# Mutational analysis of a nanobody designed against a Hikeshi-like protein

The target was the Hikeshi-like domain-containing protein of Tulosesus angulatus.

Target sequence: MASSTTTQTAVTDGSLYLAGFSQVDIPHVALILAINGNIGKLAHVKYISESEEWQYEYKTQNIANSLSLTSLHLIHDASKPGAAPIPSKVLDDFCKTIEVPSASETSQSQCGVWMGQVLHGLVDKGIIAAPASGVDALLSDFVTWAKENRKFATRSKYPNIRA

Starting nanobody (the binder), numbered sequentially: QVQLQESGGGVVGPGGSLRLACAFSGRTSTLYIMAWFRQTPGEERDFVAAIRLSTGKTSYGDFVEGRFTITRDNAKNTVNLQMNFLKPEDTADYYCAAMHTTNLLDDMDYWGQGTQVTVSS

Predicted complex (target, then binder):
Amino acid sequence: MASSTTTQTAVTDGSLYLAGFSQVDIPHVALILAINGNIGKLAHVKYISESEEWQYEYKTQNIANSLSLTSLHLIHDASKPGAAPIPSKVLDDFCKTIEVPSASETSQSQCGVWMGQVLHGLVDKGIIAAPASGVDALLSDFVTWAKENRKFATRSKYPNIRA
Amino acid sequence: QVQLQESGGGVVGPGGSLRLACAFSGRTSTLYIMAWFRQTPGEERDFVAAIRLSTGKTSYGDFVEGRFTITRDNAKNTVNLQMNFLKPEDTADYYCAAMHTTNLLDDMDYWGQGTQVTVSS
Repeated sequence: MASSTTTQTAVTDGSLYLAGFSQVDIPHVALILAINGNIGKLAHVKYISESEEWQYEYKTQNIANSLSLTSLHLIHDASKPGAAPIPSKVLDDFCKTIEVPSASETSQSQCGVWMGQVLHGLVDKGIIAAPASGVDALLSDFVTWAKENRKFATRSKYPNIRA
Repeated sequence: QVQLQESGGGVVGPGGSLRLACAFSGRTSTLYIMAWFRQTPGEERDFVAAIRLSTGKTSYGDFVEGRFTITRDNAKNTVNLQMNFLKPEDTADYYCAAMHTTNLLDDMDYWGQGTQVTVSS
């Protein structure tokens, strides 16, 4: 089922995106708060095999020059009237309140489970607008789309963006 | 502190095969993913293949098109890349890489020095 979305060639400064990174099994799902066309702030969970735990991470991320970032879906458009950029601290402070997956859950799909909880929370707090299809349907559709994009990024090739 | 050493590169004709090996040593018990990348002159590194050490699950770059196979040999502490049906566009420096975390492939913790594969007519 094709989504009713618009293809874009660059991120909008200050906008928030669902992000898909190519990995071994299924895409790794995260949020990117765009700073500019080249970089943004990444919010995600990762499993640390050395300490055998999931950790929340918030860091600066390459957008234009990444080996694995292939897919971006606009979820908050800071350029629209009445929609202001989400402050970086607001995003970080909220995401870190969402319980990371259990240490016994080592499946790569756990980043998507966590992301569903984050998106529901962002909607509940009014930080982003509720998607027309609902959070769960949006996330499921995004994962399907991200799997069908390039399997891996090339640093010289910008990620595919839709709105 | 993980050391990676590639071997097996060389020159081969189109349609030929090569087998690359990456020996890994040091604090290897917590390695999560090992991977192969390649780089042609004037371009940035591209993803070739990865394997999750705990499960043996694998992933491949689009251009591989079923021609390469990544495997591990726990007895020898190696990860191997069997490359079949080689094409001139496969000519590149091939790098082994490894990481401790399920983070992004962008954030590989360790890199080898590379081994050259040349496919010439």

All structures and outcomes below are computational predictions, and none was checked by experiment.

## 1. Variant N103G

N103G, in CDR3, outperformed the starting design in silico by a large margin and became the working design. Asn103 had rested against target Lys46 and hydrogen-bonded through its backbone to target Gln23. Glycine gave up the lysine contact but kept the bond, and binder Leu105 now also met Gln23. Removing the side chain may have relieved crowding or allowed the loop a more favorable conformation.

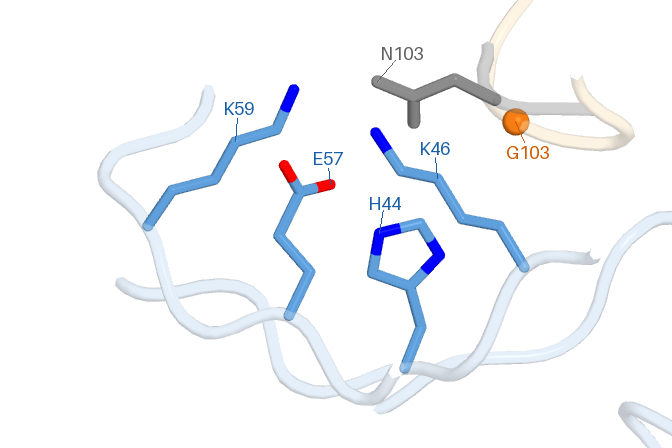
N103G near target His44, Lys46, Glu57 and Lys59, with the old side chain gray, the new one orange and target residues blue. Here and below, any dashes link polar atoms that lie close in one sampled model; the text goes by what most predictions agree on, which may be fewer bonds.

## 2. Variant Y32R+D109E

Y32R+D109E outperformed the working design in silico and replaced it. In CDR1, Tyr32 had only grazed target Thr106 and Gln108, whereas the long, flexible arginine lay against target Tyr47 and hydrogen-bonded to the Thr106 backbone. In CDR3, Asp109 had lacked a steady partner, and glutamate brought a like charge near target Glu50. The arginine contacts offered the more plausible explanation, although neither mutation was tested alone.

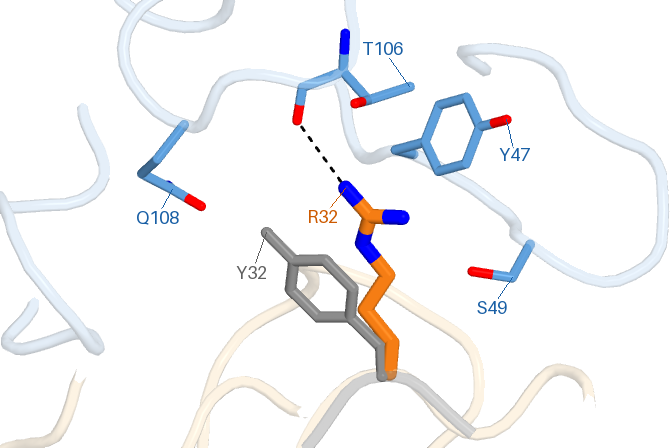
Y32R with target Tyr47, Ser49, Thr106 and Gln108.

## 3. Variant S59N

S59N, in CDR2, performed on a par with the working design and was not retained. Serine had skimmed target Gln23, Val24 and Arg150, while asparagine hydrogen-bonded to the Gln23 backbone and leaned on Val24. Losses elsewhere, including the salt bridge from binder Lys57 to target Asp25, may have offset these gains.

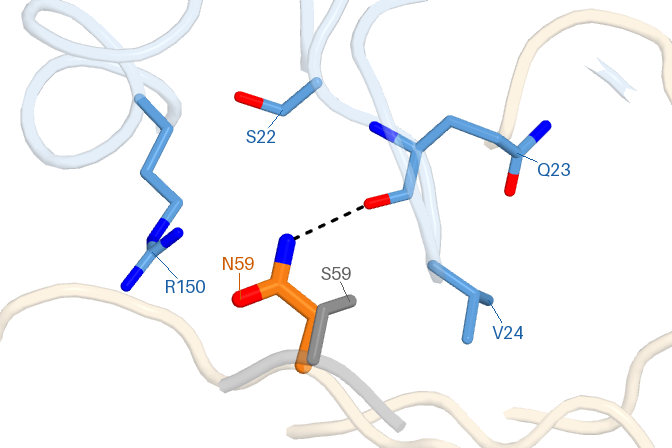
S59N with target Ser22, Gln23, Val24 and Arg150.

## 4. Variant T30V

The CDR1 mutation T30V underperformed in silico and was discarded. Threonine had touched target Ser49 and Glu50, but valine kept only Glu50, and binder Arg32 left target Tyr47. Since the two side chains are similar in shape, the result suggested that a hydroxyl suited this polar loop better than a methyl group.

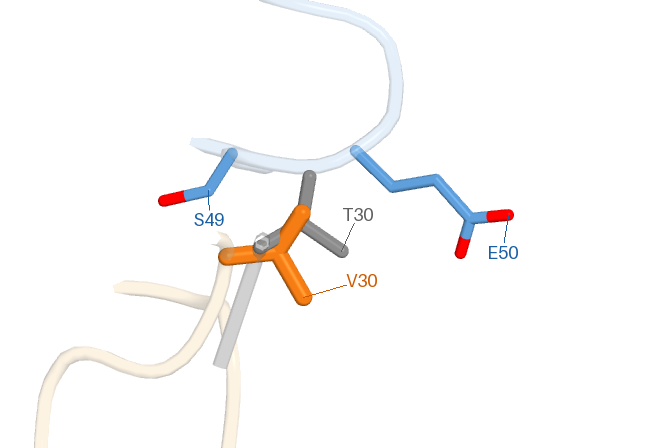
T30V beside target Ser49 and Glu50.

## 5. Variant T101K+L105E

T101K+L105E underperformed severely and was dropped. In the working design, CDR3 residues Thr101 and Leu105 lay against target Ile48 and Gln23, respectively. The variant could not be placed reliably on the target, so its contacts were unknown. Either new charge might have been costly to bury at the interface.

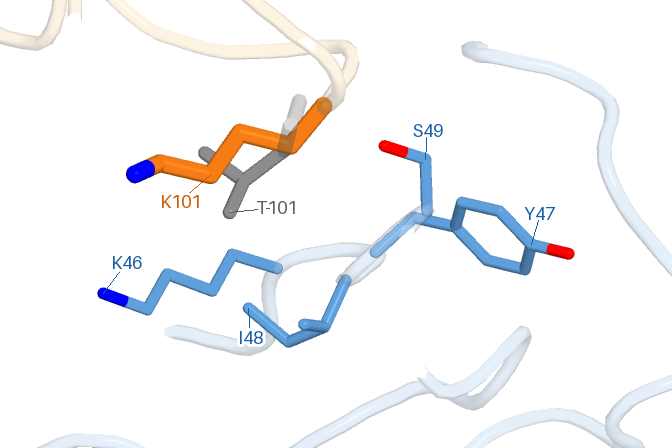
T101K with target Lys46, Tyr47, Ile48 and Ser49.

## 6. Variant R32H+T102S

With R32H+T102S, performance in silico was essentially unchanged, and the working design stood. His32 kept the contact with target Tyr47 and exchanged arginine's hydrogen bond to target Thr106 for one to target Ser49. In CDR3, Ser102 preserved threonine's bonds to the Tyr47 backbone and added a backbone bond to target Gln23. Both mutations appeared tolerable, though opposing effects could have canceled.

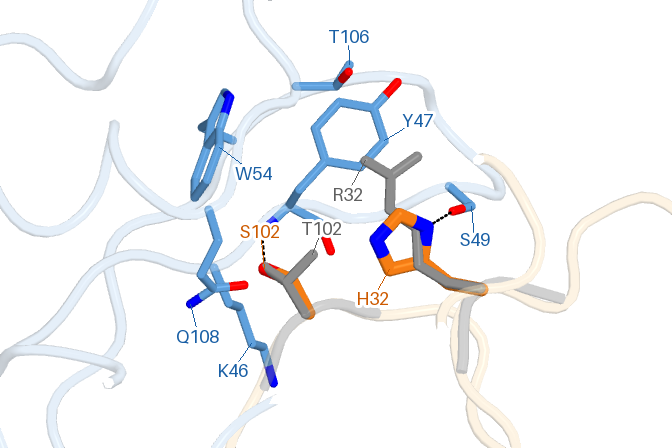
R32H+T102S with target Lys46, Tyr47, Ser49, Trp54, Thr106 and Gln108.

## 7. Variant L105S

L105S was rejected, having greatly underperformed the working design. Leucine had sat against target Gln23, whereas serine, in a shifted pose, touched target Phe21 and hydrogen-bonded to target Lys59 and Gln61. Binder His100 lost its backbone pairing with target Ser49, and binder Thr101 left target Ile48. The new polar bonds apparently could not replace a bulky hydrophobic side chain that held CDR3 in position.

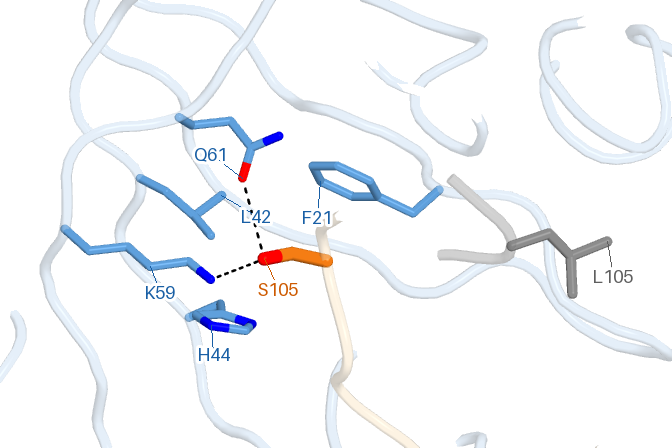
L105S, with the old binder laid onto the new pose, near target Phe21, Leu42, His44, Lys59 and Gln61.

## 8. Variant T30L+L104F

A large drop in predicted performance followed T30L+L104F, which was not kept. Leu30, like valine, retained target Glu50 but lost target Ser49. In CDR3, Phe104 kept leucine's contacts with target Phe21, His28 and Leu42 and added His44, yet the backbone pairing of binder His100 with target Ser49 disappeared. The larger ring may have overfilled its site, but its effect could not be separated from that of T30L.

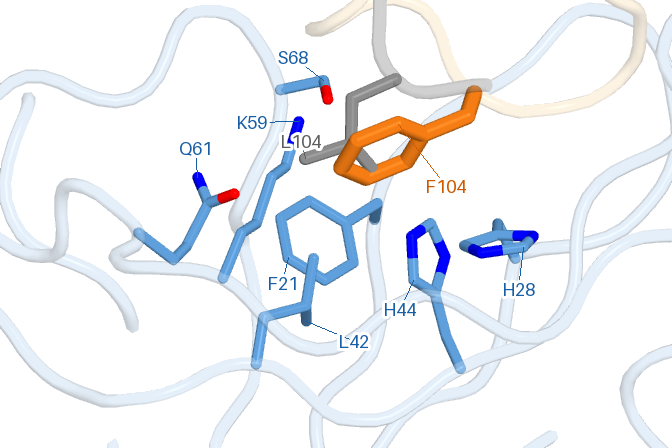
L104F among target Phe21, His28, Leu42, His44, Lys59, Gln61 and Ser68.

## 9. Variant T30G+R52S

T30G+R52S underperformed in silico and was set aside. Gly30 replaced threonine's contacts with target Ser49 and Glu50 by a backbone hydrogen bond to Ser49. In CDR2, Ser52 still touched target Val24 but no longer reached target Gln108, to which arginine had hydrogen-bonded. Either shortened side chain could have accounted for the decline.

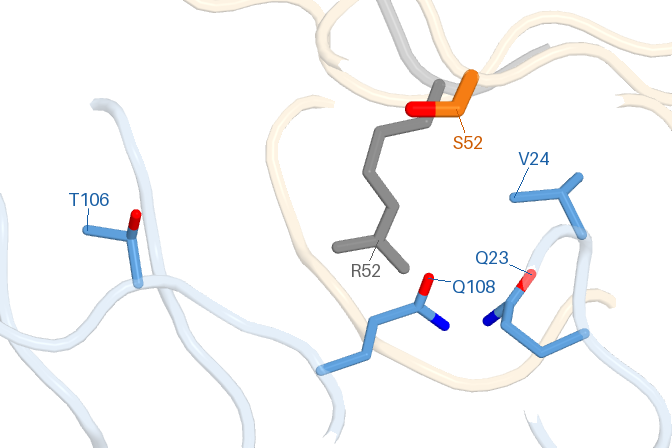
R52S with target Gln23, Val24, Thr106 and Gln108.

## 10. Variant I51F+L105P

The working design far outperformed I51F+L105P and stayed in place. CDR2 position 51 only brushed target Val24, whether as isoleucine or phenylalanine. Pro105 met target Ser68 and Phe152 instead of Gln23, and binder Gly103 lost its backbone bond to Gln23. Proline's rigid backbone may have distorted CDR3, although Phe51 could also have disturbed the nanobody's own packing.

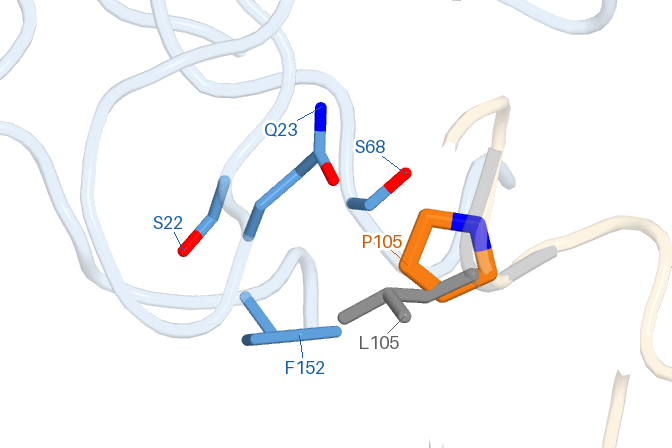
L105P with target Ser22, Gln23, Ser68 and Phe152.

## 11. Variant R32F+R52K

R32F+R52K also underperformed and was not adopted. Lys52 reproduced arginine's contact with target Val24 and its hydrogen bond to target Gln108. Phe32 settled against Gln108, losing both target Tyr47 and the bond to target Thr106. A ring unable to donate a hydrogen bond was the likelier liability, but the pairing left this uncertain.

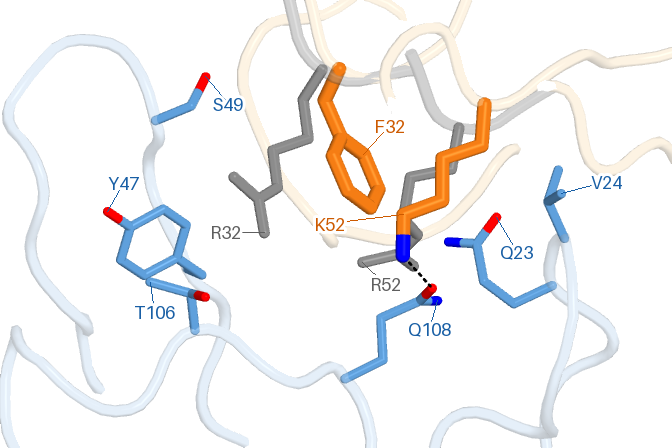
R32F+R52K with target Gln23, Val24, Tyr47, Ser49, Thr106 and Gln108.

## 12. Variant R52Y+D107Y

R52Y+D107Y underperformed heavily in silico and went no further. Arg52 had engaged target Val24 and Gln108, and Asp107 in CDR3 had formed a salt bridge with target Lys59. No dependable model of the new complex emerged. Tyrosine could not supply that negative charge, and the bulk of either ring may have compounded the loss.

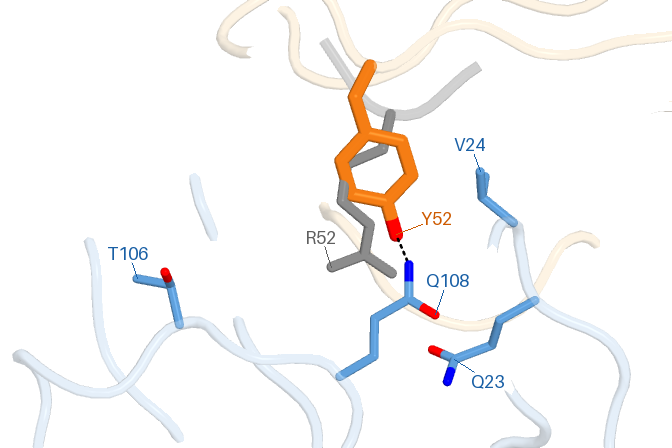
R52Y near target Gln23, Val24, Thr106 and Gln108.

## 13. Variant T102S+L105F

T102S+L105F outperformed the working design in silico and succeeded it. Ser102 no longer rested against target Tyr47, but it kept the bonds to that residue's backbone and again added one to target Gln23. Phe105 extended leucine's contact with Gln23 to target Ser22 and Ser68. In the framework, binder Phe63 reached target Thr154 and binder Trp111 reached target Leu67, while binder Arg52 released target Gln108. The broad ring plausibly filled its site better, though neither mutation was isolated.

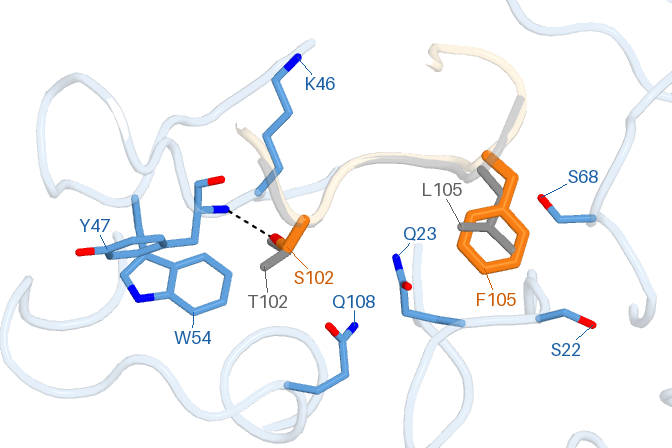
T102S+L105F with target Ser22, Gln23, Lys46, Tyr47, Trp54, Ser68 and Gln108.

## 14. Variant S59T+D107M

S59T+D107M underperformed the new working design by a wide margin and was discarded. Ser59 had hydrogen-bonded to the backbone of target Gln23, and Asp107 had paired with target Lys59 despite lying near target Glu57. The variant's placement was too uncertain to interpret. A second collapse on removing Asp107 pointed to its salt bridge, although both cases involved another mutation.

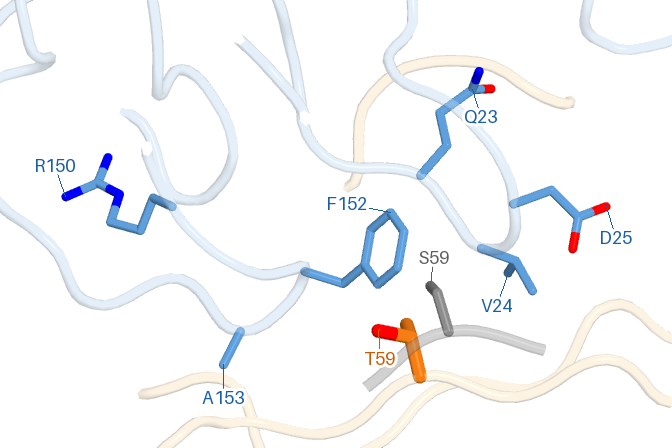
S59T near target Gln23, Val24, Asp25, Arg150, Phe152 and Ala153.

## 15. Variant R27G+D106R

Predicted performance fell steeply with R27G+D106R, so the working design was kept. Arg27 in CDR1 had formed a salt bridge with target Glu50. Asp106 in CDR3 had hydrogen-bonded to target Gln61, Ser66, Ser68 and the Leu67 backbone. No trustworthy pose was obtained. Glycine could not form the bridge, and a long, positive hydrogen-bond donor was unlikely to replace a compact acceptor at 106, so either mutation may have been responsible.

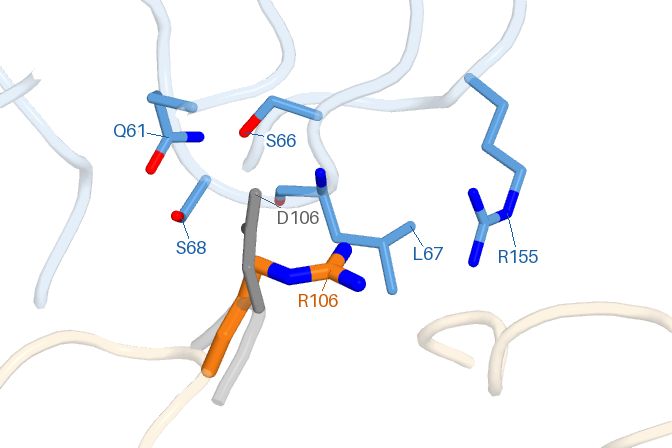
D106R near target Gln61, Ser66, Leu67, Ser68 and Arg155.

## 16. Variant R52S

R52S alone matched the working design in silico and was not carried forward. Arginine by now touched only target Val24, and serine weakened that contact with little consequence. This hinted that T30G had caused the decline in variant 9, although Arg52 had still been bonded to target Gln108 in that earlier working design.

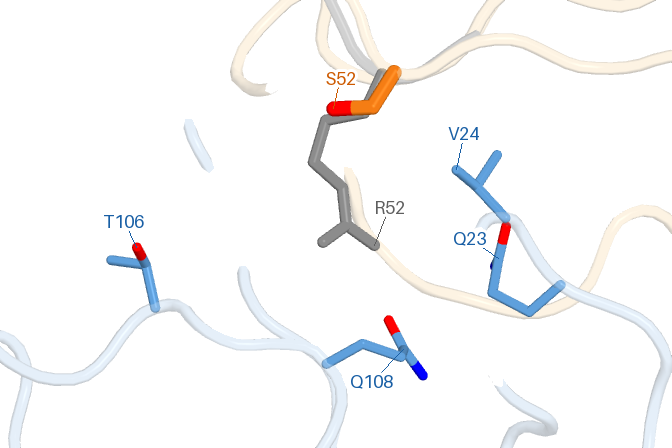
R52S alone, with target Gln23, Val24, Thr106 and Gln108.

## Final design and requirements of the target

The best design was variant 13, which carried Y32R+T102S+N103G+L105F+D109E. It far outperformed the starting design in silico, and its interface was predicted with confidence.

Final sequence: QVQLQESGGGVVGPGGSLRLACAFSGRTSTLRIMAWFRQTPGEERDFVAAIRLSTGKTSYGDFVEGRFTITRDNAKNTVNLQMNFLKPEDTADYYCAAMHTSGLFDDMEYWGQGTQVTVSS

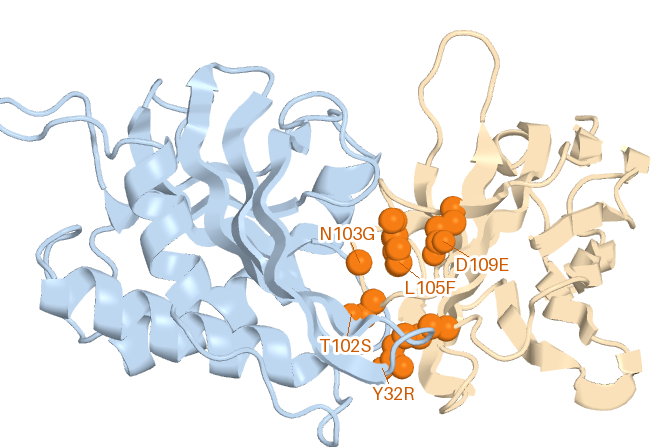
The final complex, with the target pale blue, the binder pale orange and side chains that differ from the start as orange spheres.

The predictions favored an interface carried by CDR3, with binder His100 and Ser102 pairing backbone to backbone with target Ser49 and Tyr47. Glycine at 103 gave the clearest gain. It was best followed by leucine at 104, against target Phe21, Leu42 and His44, and by a large hydrophobic residue at 105, against target Ser22, Gln23 and Ser68. The best designs kept Asp106 for the polar site around target Gln61 and Ser66, and Asp107 for target Lys59.

In CDR1, the models favored threonine at 30, a hydrogen-bond donor such as arginine or histidine at 32, and Arg27 opposite target Glu50. CDR2 was more permissive, tolerating serine at 52 and asparagine at 59.

Valine at 30 and serine at 105 were each disfavored on their own. On the weaker evidence of paired mutations, the predictions also argued against leucine or glycine at 30, phenylalanine at 32 or 104, proline at 105, new charges at 101 or 105, and loss of the charges at 27, 106 and 107.